# Mutating a minibinder against a bacterial TIR domain-containing protein

The target is the CD-NTase-associated protein 12/Pycsar effector protein TIR domain-containing protein from Blastocatellia bacterium: MQAQSGAMQSPKDNQELKRLCDEDQSDRTPPKGKSIDLAFIGPRDKARLKRVKELYTQNLLKTANDYDCAATVLQHGQEPEDFLLAHEFWVVAISKGKNDRDTLSLAAASEDRFLMNIGRPQRFGTQLRSEGNGPIMLYPVDGGVSDELRRLMGGHSLAEIKARVAEMNKK

The starting design is a 63-residue minibinder: MKKDERVSFLVIKDGDKLRVRKLDEDGKLLDESVAKVKDYFVSLDENFNKGSGKLFLSDPPKK

Structure prediction before any mutation:
């Protein structure tokens, strides 16, 4: 409509951001016969994180897809604030029209990762942890959050989540 | 036309290994990778009817 920003009618996706989030995901989906090596991936995550933050401070994120890609990189961040920023960026992506169920679930997952990393219960049951040779564990969930809200944010009931976690620990 | 090139990820603990299964939207196995399993954490990517299409698997942040 006529109330646009006045800079551009329709900004284009930032191809550097697209490359960064594509690399983030391809590192975790290696070619057949290769394993996922988090020790190898860690420094690459840090470099991508630094670059995303530079682009952000330079006001170079414009489109919903830009914010989605930036948030994807931030979700592999190092500090609680990185996960909070990922959450905020996914909210911005939603506000710009990327409001599908997947993007809603990513906004929930980033909030949960933030909460877990500041020692608070998660809300939507999206975060799991495996330490040493122990089982995959559902990080503690705030029981005061309704299953209806979990579903509205692209998730599932707590009972369904617990059943899924049990399945993940079977052979 | 169908929208059906979505993938999701199911993560399975198998002893000291973490198996990452790439699934189509019907839950059919498309591919499997193995990750070293120690002090890692992962976001759930559910394959009930939907998945985010993204895998979030990393070392735990500092305490």
């Amino acid at each position: 409509m006529q109330a646009q920003s006045g800079a551009m009618q329709s900004p284009k996706d930032n191809q550097e951001l697209k490359r960064l989030c594509d690399e983030d995901q391809s590192d975790r989906t290696p070619p057949k016969g290769k394993s996922i090596d988090l020790a190898f991936i860690g420094p690459r995550d840090k470099a991508r994180l630094k670059r995303v933050k530079e682009l952000y401070t330079q006001n170079l994120l414009k489109t919903a897809n830009d914010y989605d890609c930036a948030a994807t990189v931030l979700q592999h961040g190092q500090e609680p604030e990185d996960f909070l920023l990922a959450h905020e960026f996914w909210v911005v992506a939603i506000s710009k029209g990327k409001n599908d169920r997947d993007t809603l679930s990513l906004a929930a997952a980033s909030e949960d990762r933030f909460l877990m990393n500041i020692g608070r219960p998660q809300r939507f049951g999206t975060q799991l942890r495996s330490e040493g040779n122990g089982p995959i564990m559902l990080y503690p969930v705030d029981g005061g959050v309704s299953d209806e809200l979990r579903r509205l944010m692209g998730g599932h009931s707590l009972a369904e989540i617990k059943a899924r976690v049990a399945e993940m620990n079977k052979k | 036309m169908k929208k059906d090139e979505r993938v999701s990820f199911l993560v399975i603990k198998d002893g000291d290994k973490l198996r990452v299964r790439k699934l189509d939207e019907d839950g059919k196995l498309l591919d499997e990778s193995v990750a070293k399993v120690k002090d890692y954490f992962v976001s759930l990517d559910e394959n009930f009817n939907k998945g985010s299409g993204k895998l979030f698997l990393s070392d735990p942040p500092k305490k």

The site combines a target strand, Q127 to E131, with surrounding helices and loops. The binder's fourth strand pairs with that strand, its first lies against target M168, and its third runs past target I36. Binder K54 and F56 reach a helical surface that includes target D68, T72, H76 and W90.

All structures and binding changes here are computed predictions, not measurements. Each variant is made from the working design, the best so far, and compared with it.

## 1. D16S and D45N

Predicted affinity is much lower. Binder D16, in a loop, only grazes target N133, and D45, in the fourth strand, only grazes target R164. With both charges removed, the binder cannot be placed reliably, a loss that such faint contacts do not explain.

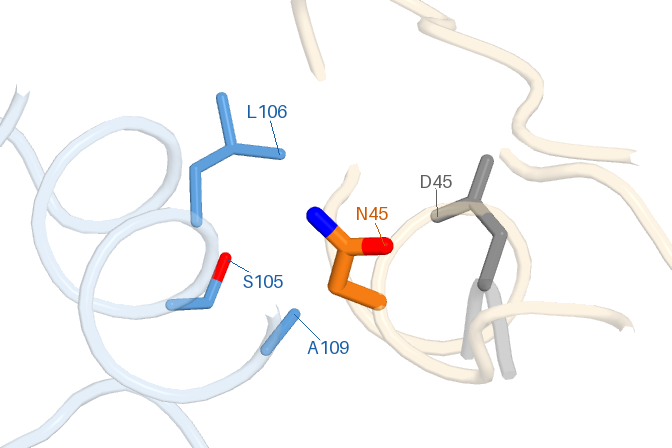
D45N near target S105, L106 and A109, with the old side chain gray, the new one orange and target residues blue. Each close-up shows one of several predicted models, with close polar atoms joined by dashes; the text goes by what most predictions agree on, which may be fewer bonds.

## 2. K54R and F56R

This variant is predicted to bind far more weakly. Binder K54 forms a loop salt bridge with target D68, while F56, in the fifth strand, rests against target H76, W90 and their neighbors. No dependable pose emerges afterward. Arginine may suit the ring's surroundings poorly, but the mutations are not tested separately.

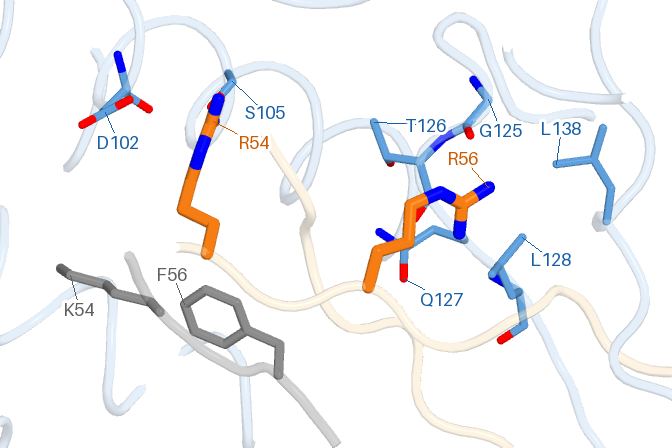
K54R and F56R overlaid on the earlier pose, with target D102, S105 and G125 to L128.

## 3. N47H

By the model, the variant is much less likely to bind. Binder N47 sits in a loop and just brushes target R164, yet the bulkier histidine leaves the binding mode uncertain. The contacts offer no clear reason.

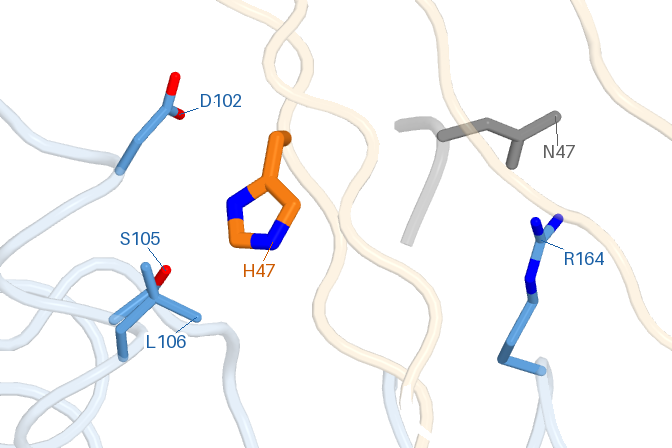
N47H overlaid on the earlier pose, with target D102, S105, L106 and R164.

## 4. S43T

Predicted affinity is much higher, and this becomes the working design. In the fourth strand, binder S43 hydrogen-bonds to target Q127, whereas threonine touches that area only lightly.

The larger change is in backbone pairing: binder V42 switches from target L128 to S130, and binder L44 now pairs with L128. Threonine's branched side chain favors strands, so it may stabilize this shifted alignment.

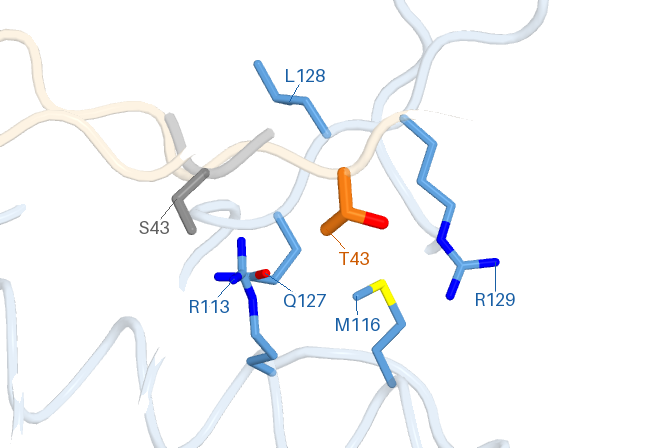
S43T with target R113, M116 and Q127 to R129, the old binder overlaid on the new pose.

## 5. L10I

The variant is inferior by the score. In the first strand, leucine skims target R164, E167 and M168, while isoleucine sits more firmly against R164 and E167. The closer packing does not account for the decline.

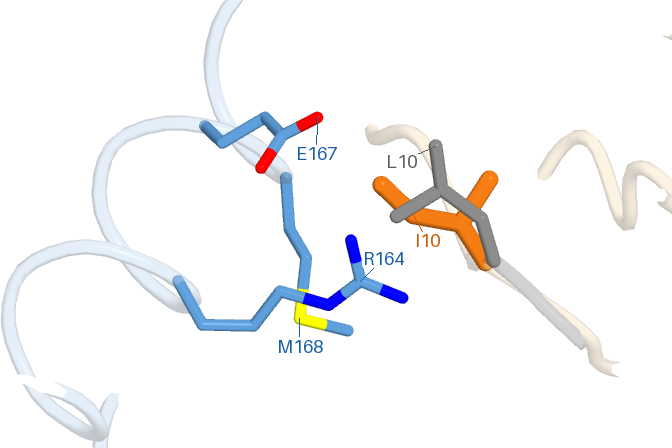
L10I beside target R164, E167 and M168.

## 6. N49H

Much weaker binding is predicted. In the working design, loop residue N49 hydrogen-bonds to target R101 and the backbone of G154. Histidine yields no trustworthy pose, perhaps because its ring cannot reproduce the amide's bonding geometry.

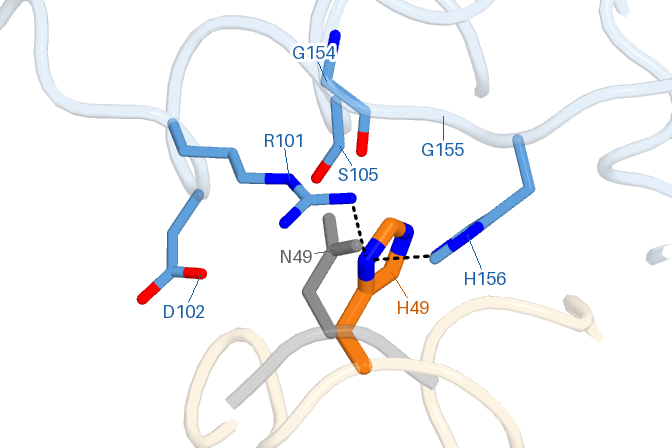
N49H with target R101, D102 and G154 to H156.

## 7. V37H, E46Y and N49K

Together these loop mutations are far inferior by the score. Binder E46 has a salt bridge with target R164 and a backbone bond with T126; tyrosine instead meets target S105 and H156. Binder K49 loses the asparagine's hydrogen bonds, and H37 finds no lasting partner. The strand pairing gained with S43T also disappears, which may explain much of the loss.

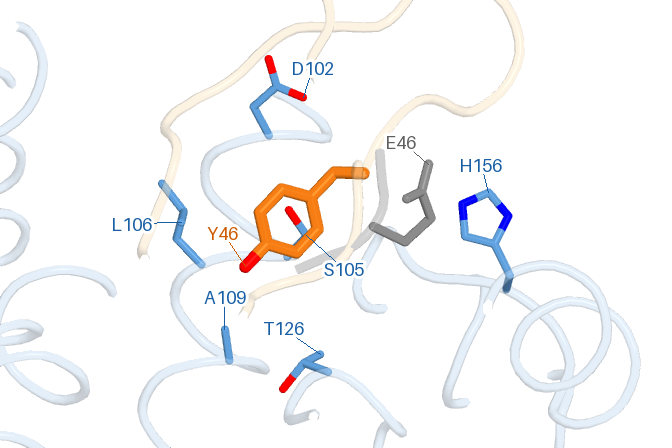
E46Y with target S105, T126 and H156, the old binder overlaid on the new pose.

## 8. T43F, D45W and K54P

Predicted affinity falls steeply. Binder D45 now forms a salt bridge with target R113 and hydrogen bonds with Q75 and Q127, while binder K54 pairs with target D68. The variant removes both charges, puts bulky rings in the fourth strand and has no reliable pose. Any of the mutations could be responsible.

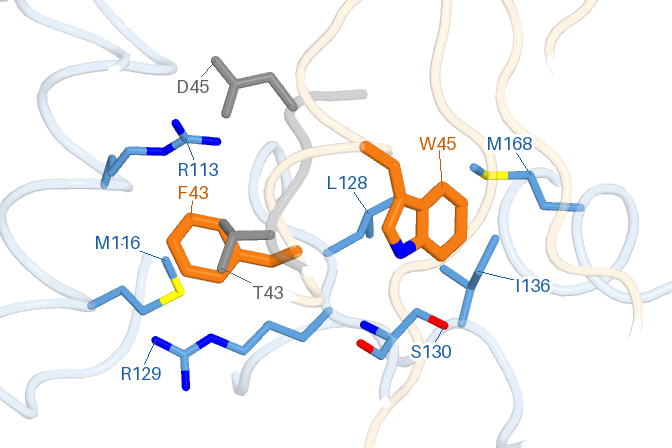
T43F and D45W overlaid on the earlier pose, with target R113, M116 and L128 to S130.

## 9. F48N and G51V

The model makes binding far less likely. Binder F48 lies against target H156, E160 and R164, and G51, in the same loop, grazes target D102. The new complex is too uncertain to read, though lost aromatic packing and reduced loop flexibility are both plausible causes.

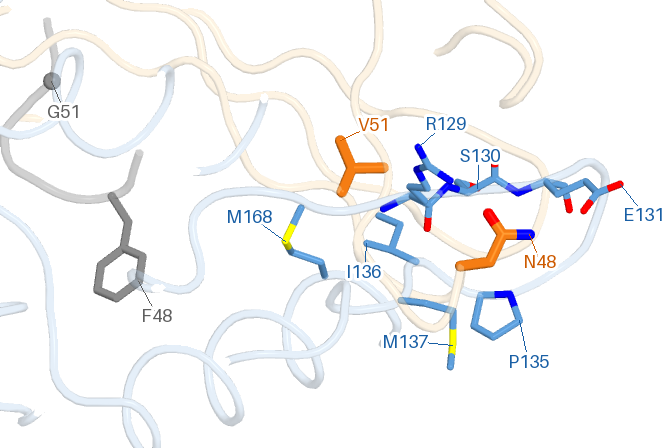
F48N and G51V overlaid on the earlier pose, with target R129 to E131, I136 and M168.

## 10. I12V and K54Q

This pair is predicted to bind much more weakly. Binder I12, in the first strand, leans on target M168, and valine shortens that side chain. Glutamine removes the charge that binder K54 offers target D68. Either loss might explain why no convincing pose remains.

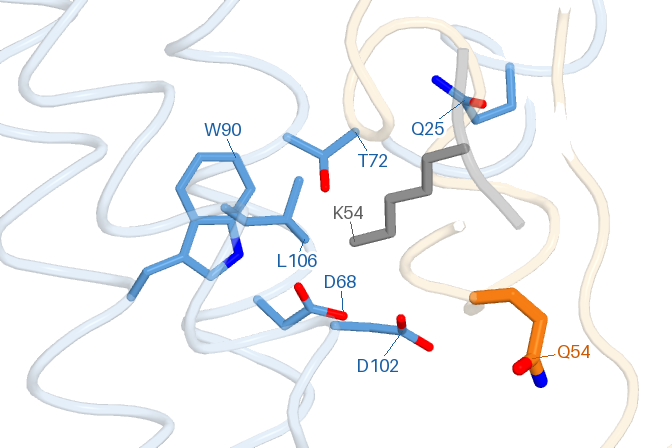
K54Q overlaid on the earlier pose, with target Q25, D68, T72 and D102.

## 11. D16N and K54L

By the score, the result is far inferior. Binder D16 bonds to target N133 through its backbone, which asparagine could in principle preserve. Leucine, however, cannot make the lysine's polar bonds to target D68 and T72. That makes K54L the likelier cause, although there is no dependable structure to check.

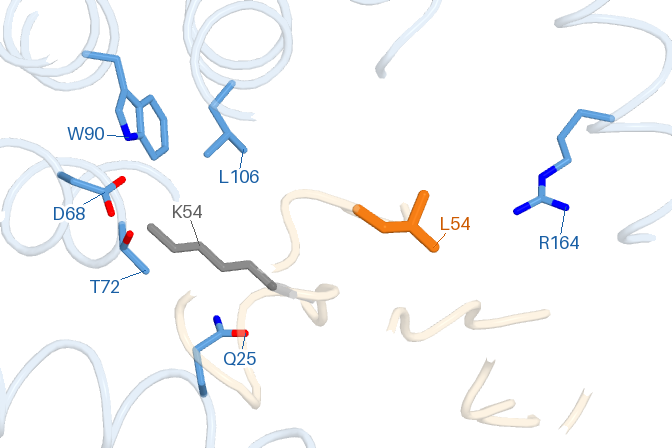
K54L overlaid on the earlier pose, with target Q25, D68, T72 and W90.

## 12. S33T, K36D and K54R

Tighter binding is predicted, and all three mutations enter the working design. Binder R54 keeps the lysine's contacts and adds a salt bridge to target D102, its broad charged tip reaching both that residue and D68. In the third strand, binder T33 adds packing against target S35, while position 36 still only brushes target I36.

The added salt bridge is a plausible contributor, though it is not isolated. Its tolerance here suggests that the arginine at 54 was less of a problem in variant 2 than F56R.

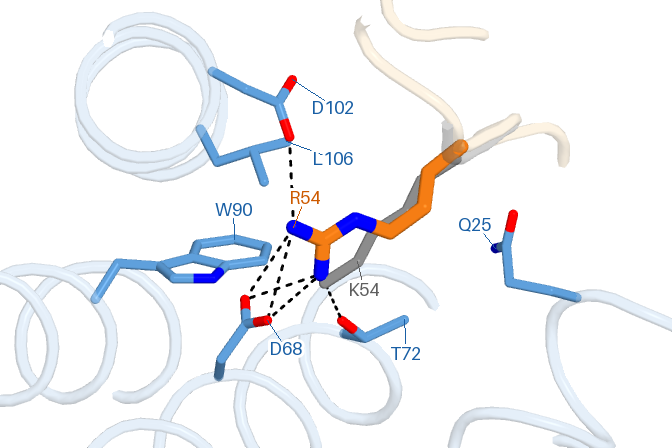
K54R among target Q25, D68, T72 and D102.

## 13. K38I, Y40R and L57M

Predicted affinity is far lower. In a binder loop, K38 scarcely meets the target, but Y40 rests on target L38 and bonds to the backbones of A39 and G132. Binder L57, in the fifth strand, contacts target I36. The variant cannot be positioned with confidence, possibly because this nonpolar packing is disturbed.

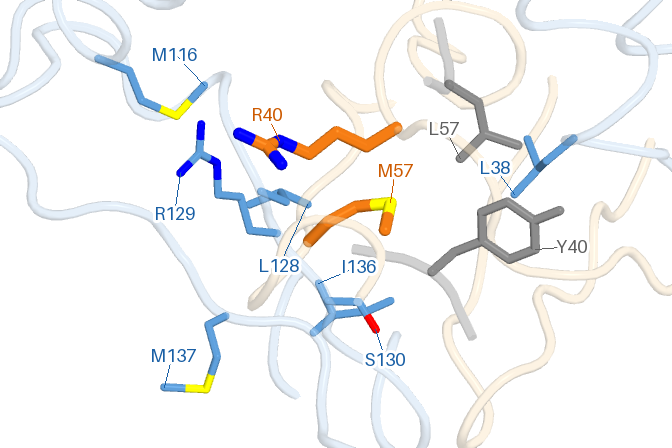
Y40R and L57M overlaid on the earlier pose, with target L38, M116, R129 and I136.

## 14. E46I and D59A

This variant is superior by the score and becomes the working design. Binder I46 gives up the salt bridge to target R164 but keeps the backbone bond to T126, nestling against target T126, L128, I161 and R164. In another loop, binder A59 meets target L38, where aspartate had no stable partner. Both mutations put nonpolar side chains beside nonpolar surfaces, and either may supply the gain.

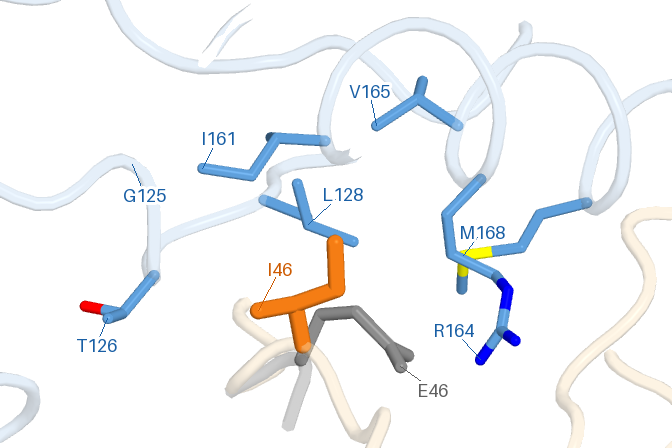
E46I among target T126, L128, I161 and R164.

## 15. S52T

Predicted affinity is essentially unchanged, so the working design keeps serine. Both loop residues contact target D102, and threonine's extra methyl group accompanies new packing on target L106. Binder T43 loses its hydrogen bond to target R129, perhaps offsetting any benefit.

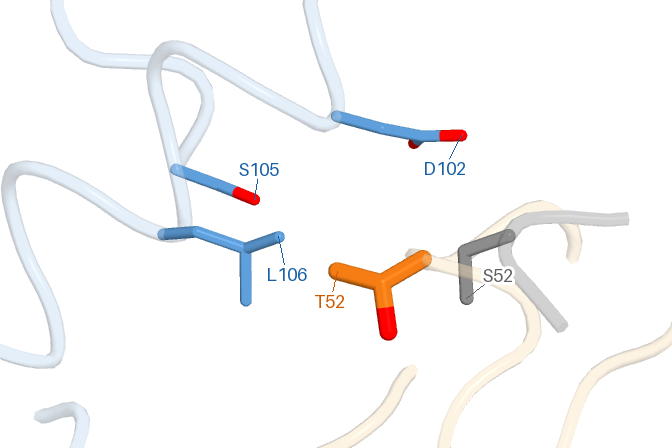
S52T beside target D102, S105 and L106.

## 16. V42F and K62Y

The variant is less likely to bind, by the model. Binder F42 keeps the strand pairing with target S130 and also reaches I136, but binder Y62 loses the loop lysine's contact with target E131. Hydrogen bonds from binder K13 to target S130 and from binder T43 to target R129 vanish too. These losses may outweigh the added packing.

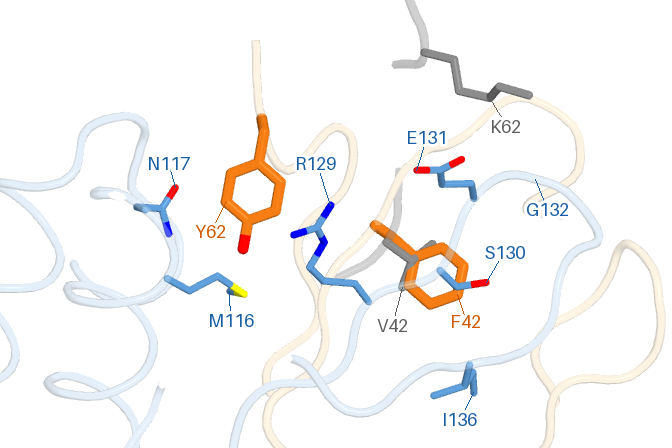
V42F and K62Y with target R129 to G132 and I136.

## 17. I46V, L55I and F56D

Weaker binding is predicted. The shorter binder V46 no longer reaches target I161 or R164, while loop residue I55 of the binder gains packing on target R28. Binder D56 trades broad aromatic contact for a hydrogen bond to target H76 and a salt bridge with R113. Reduced packing may be the cost, but no single mutation can be blamed.

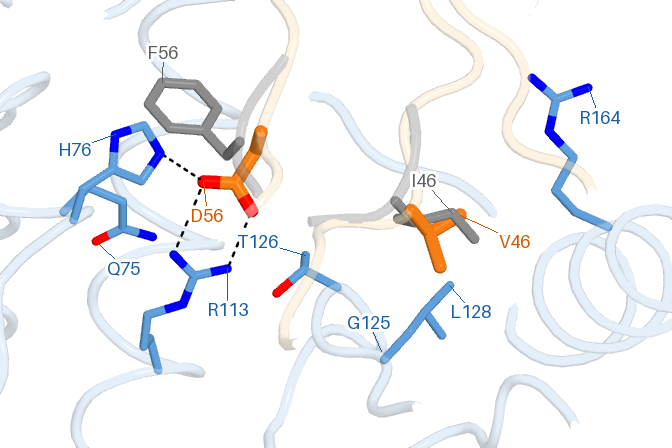
I46V and F56D with target H76, R113, T126, L128 and R164.

## 18. V11L

Predicted affinity drops sharply. Binder V11, in the first strand, sits against target M168, which leucine hardly touches despite being larger. The pose shifts, binder I12 also leaves M168, and binder K13 loses its bond to target G132. This stretch seems to depend on valine's compact, branched shape.

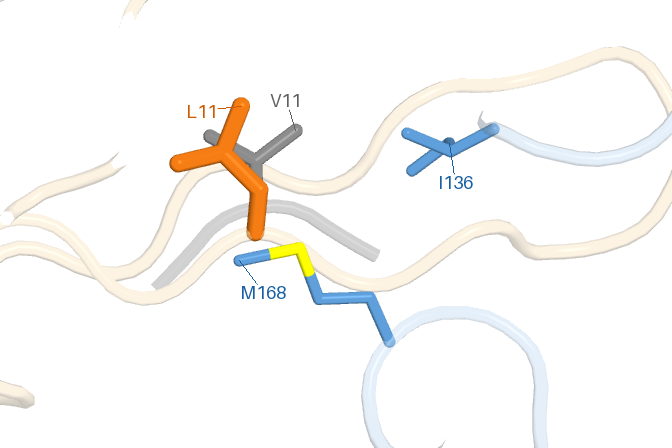
V11L beside target I136 and M168.

## 19. F41N and F56N

The score is about level, and the working design is retained. In the fourth strand, binder N41 keeps only a trace of the ring's contact with target E131. Binder N56 loses target T72, W90 and L106, but hydrogen-bonds to H76 and, through its backbone, to R113. These polar bonds may compensate, suggesting that position 56 does not strictly need a ring.

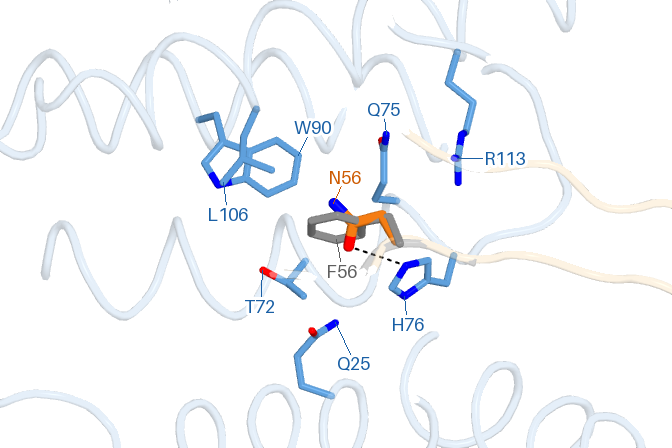
F56N among target Q75, H76, W90 and R113.

## The final design

The best design overall is variant 14, which carries S33T, K36D, S43T, E46I, K54R and D59A. It is predicted to bind far more tightly than the start, with a confidently modelled interface.

Its sequence is: MKKDERVSFLVIKDGDKLRVRKLDEDGKLLDETVADVKDYFVTLDINFNKGSGRLFLSAPPKK

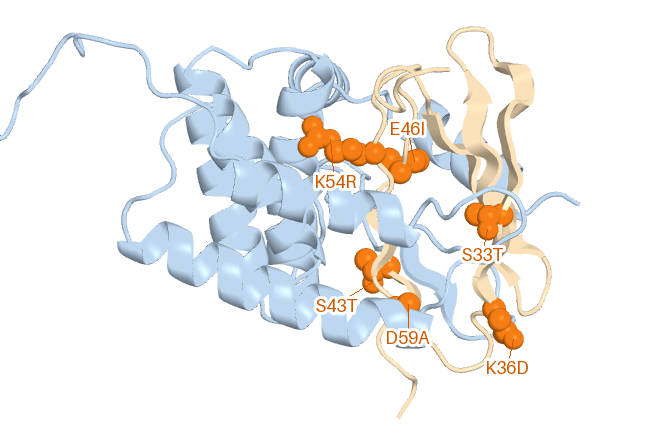
The final complex, with the target pale blue, the binder pale orange and side chains that differ from the start as orange spheres.

## What this target wants from a binder

The predictions favor backbone pairing from binder positions 40, 42, 44 and 46 to target G132, S130, L128 and T126. Threonine at binder position 43 is the only gain traced to a single mutation.

Around this strand, they favor well-fitted nonpolar side chains: binder V11 and I12 on target M168, binder Y40 and A59 on target L38, and binder I46 and F48 near target I161 and R164. They also favor complementary charges, with binder D45 facing target R113 and binder R54 reaching target D68 and D102. Most of this evidence comes from combined mutations. Binder position 56 accepts phenylalanine or, alongside F41N, asparagine.

The predictions argue against an uncharged residue at binder position 54, a charged one at 56, histidine at 47 or 49, isoleucine at 10 and leucine at 11. Added packing is most promising where the strand pairing and its neighboring hydrogen bonds stay intact.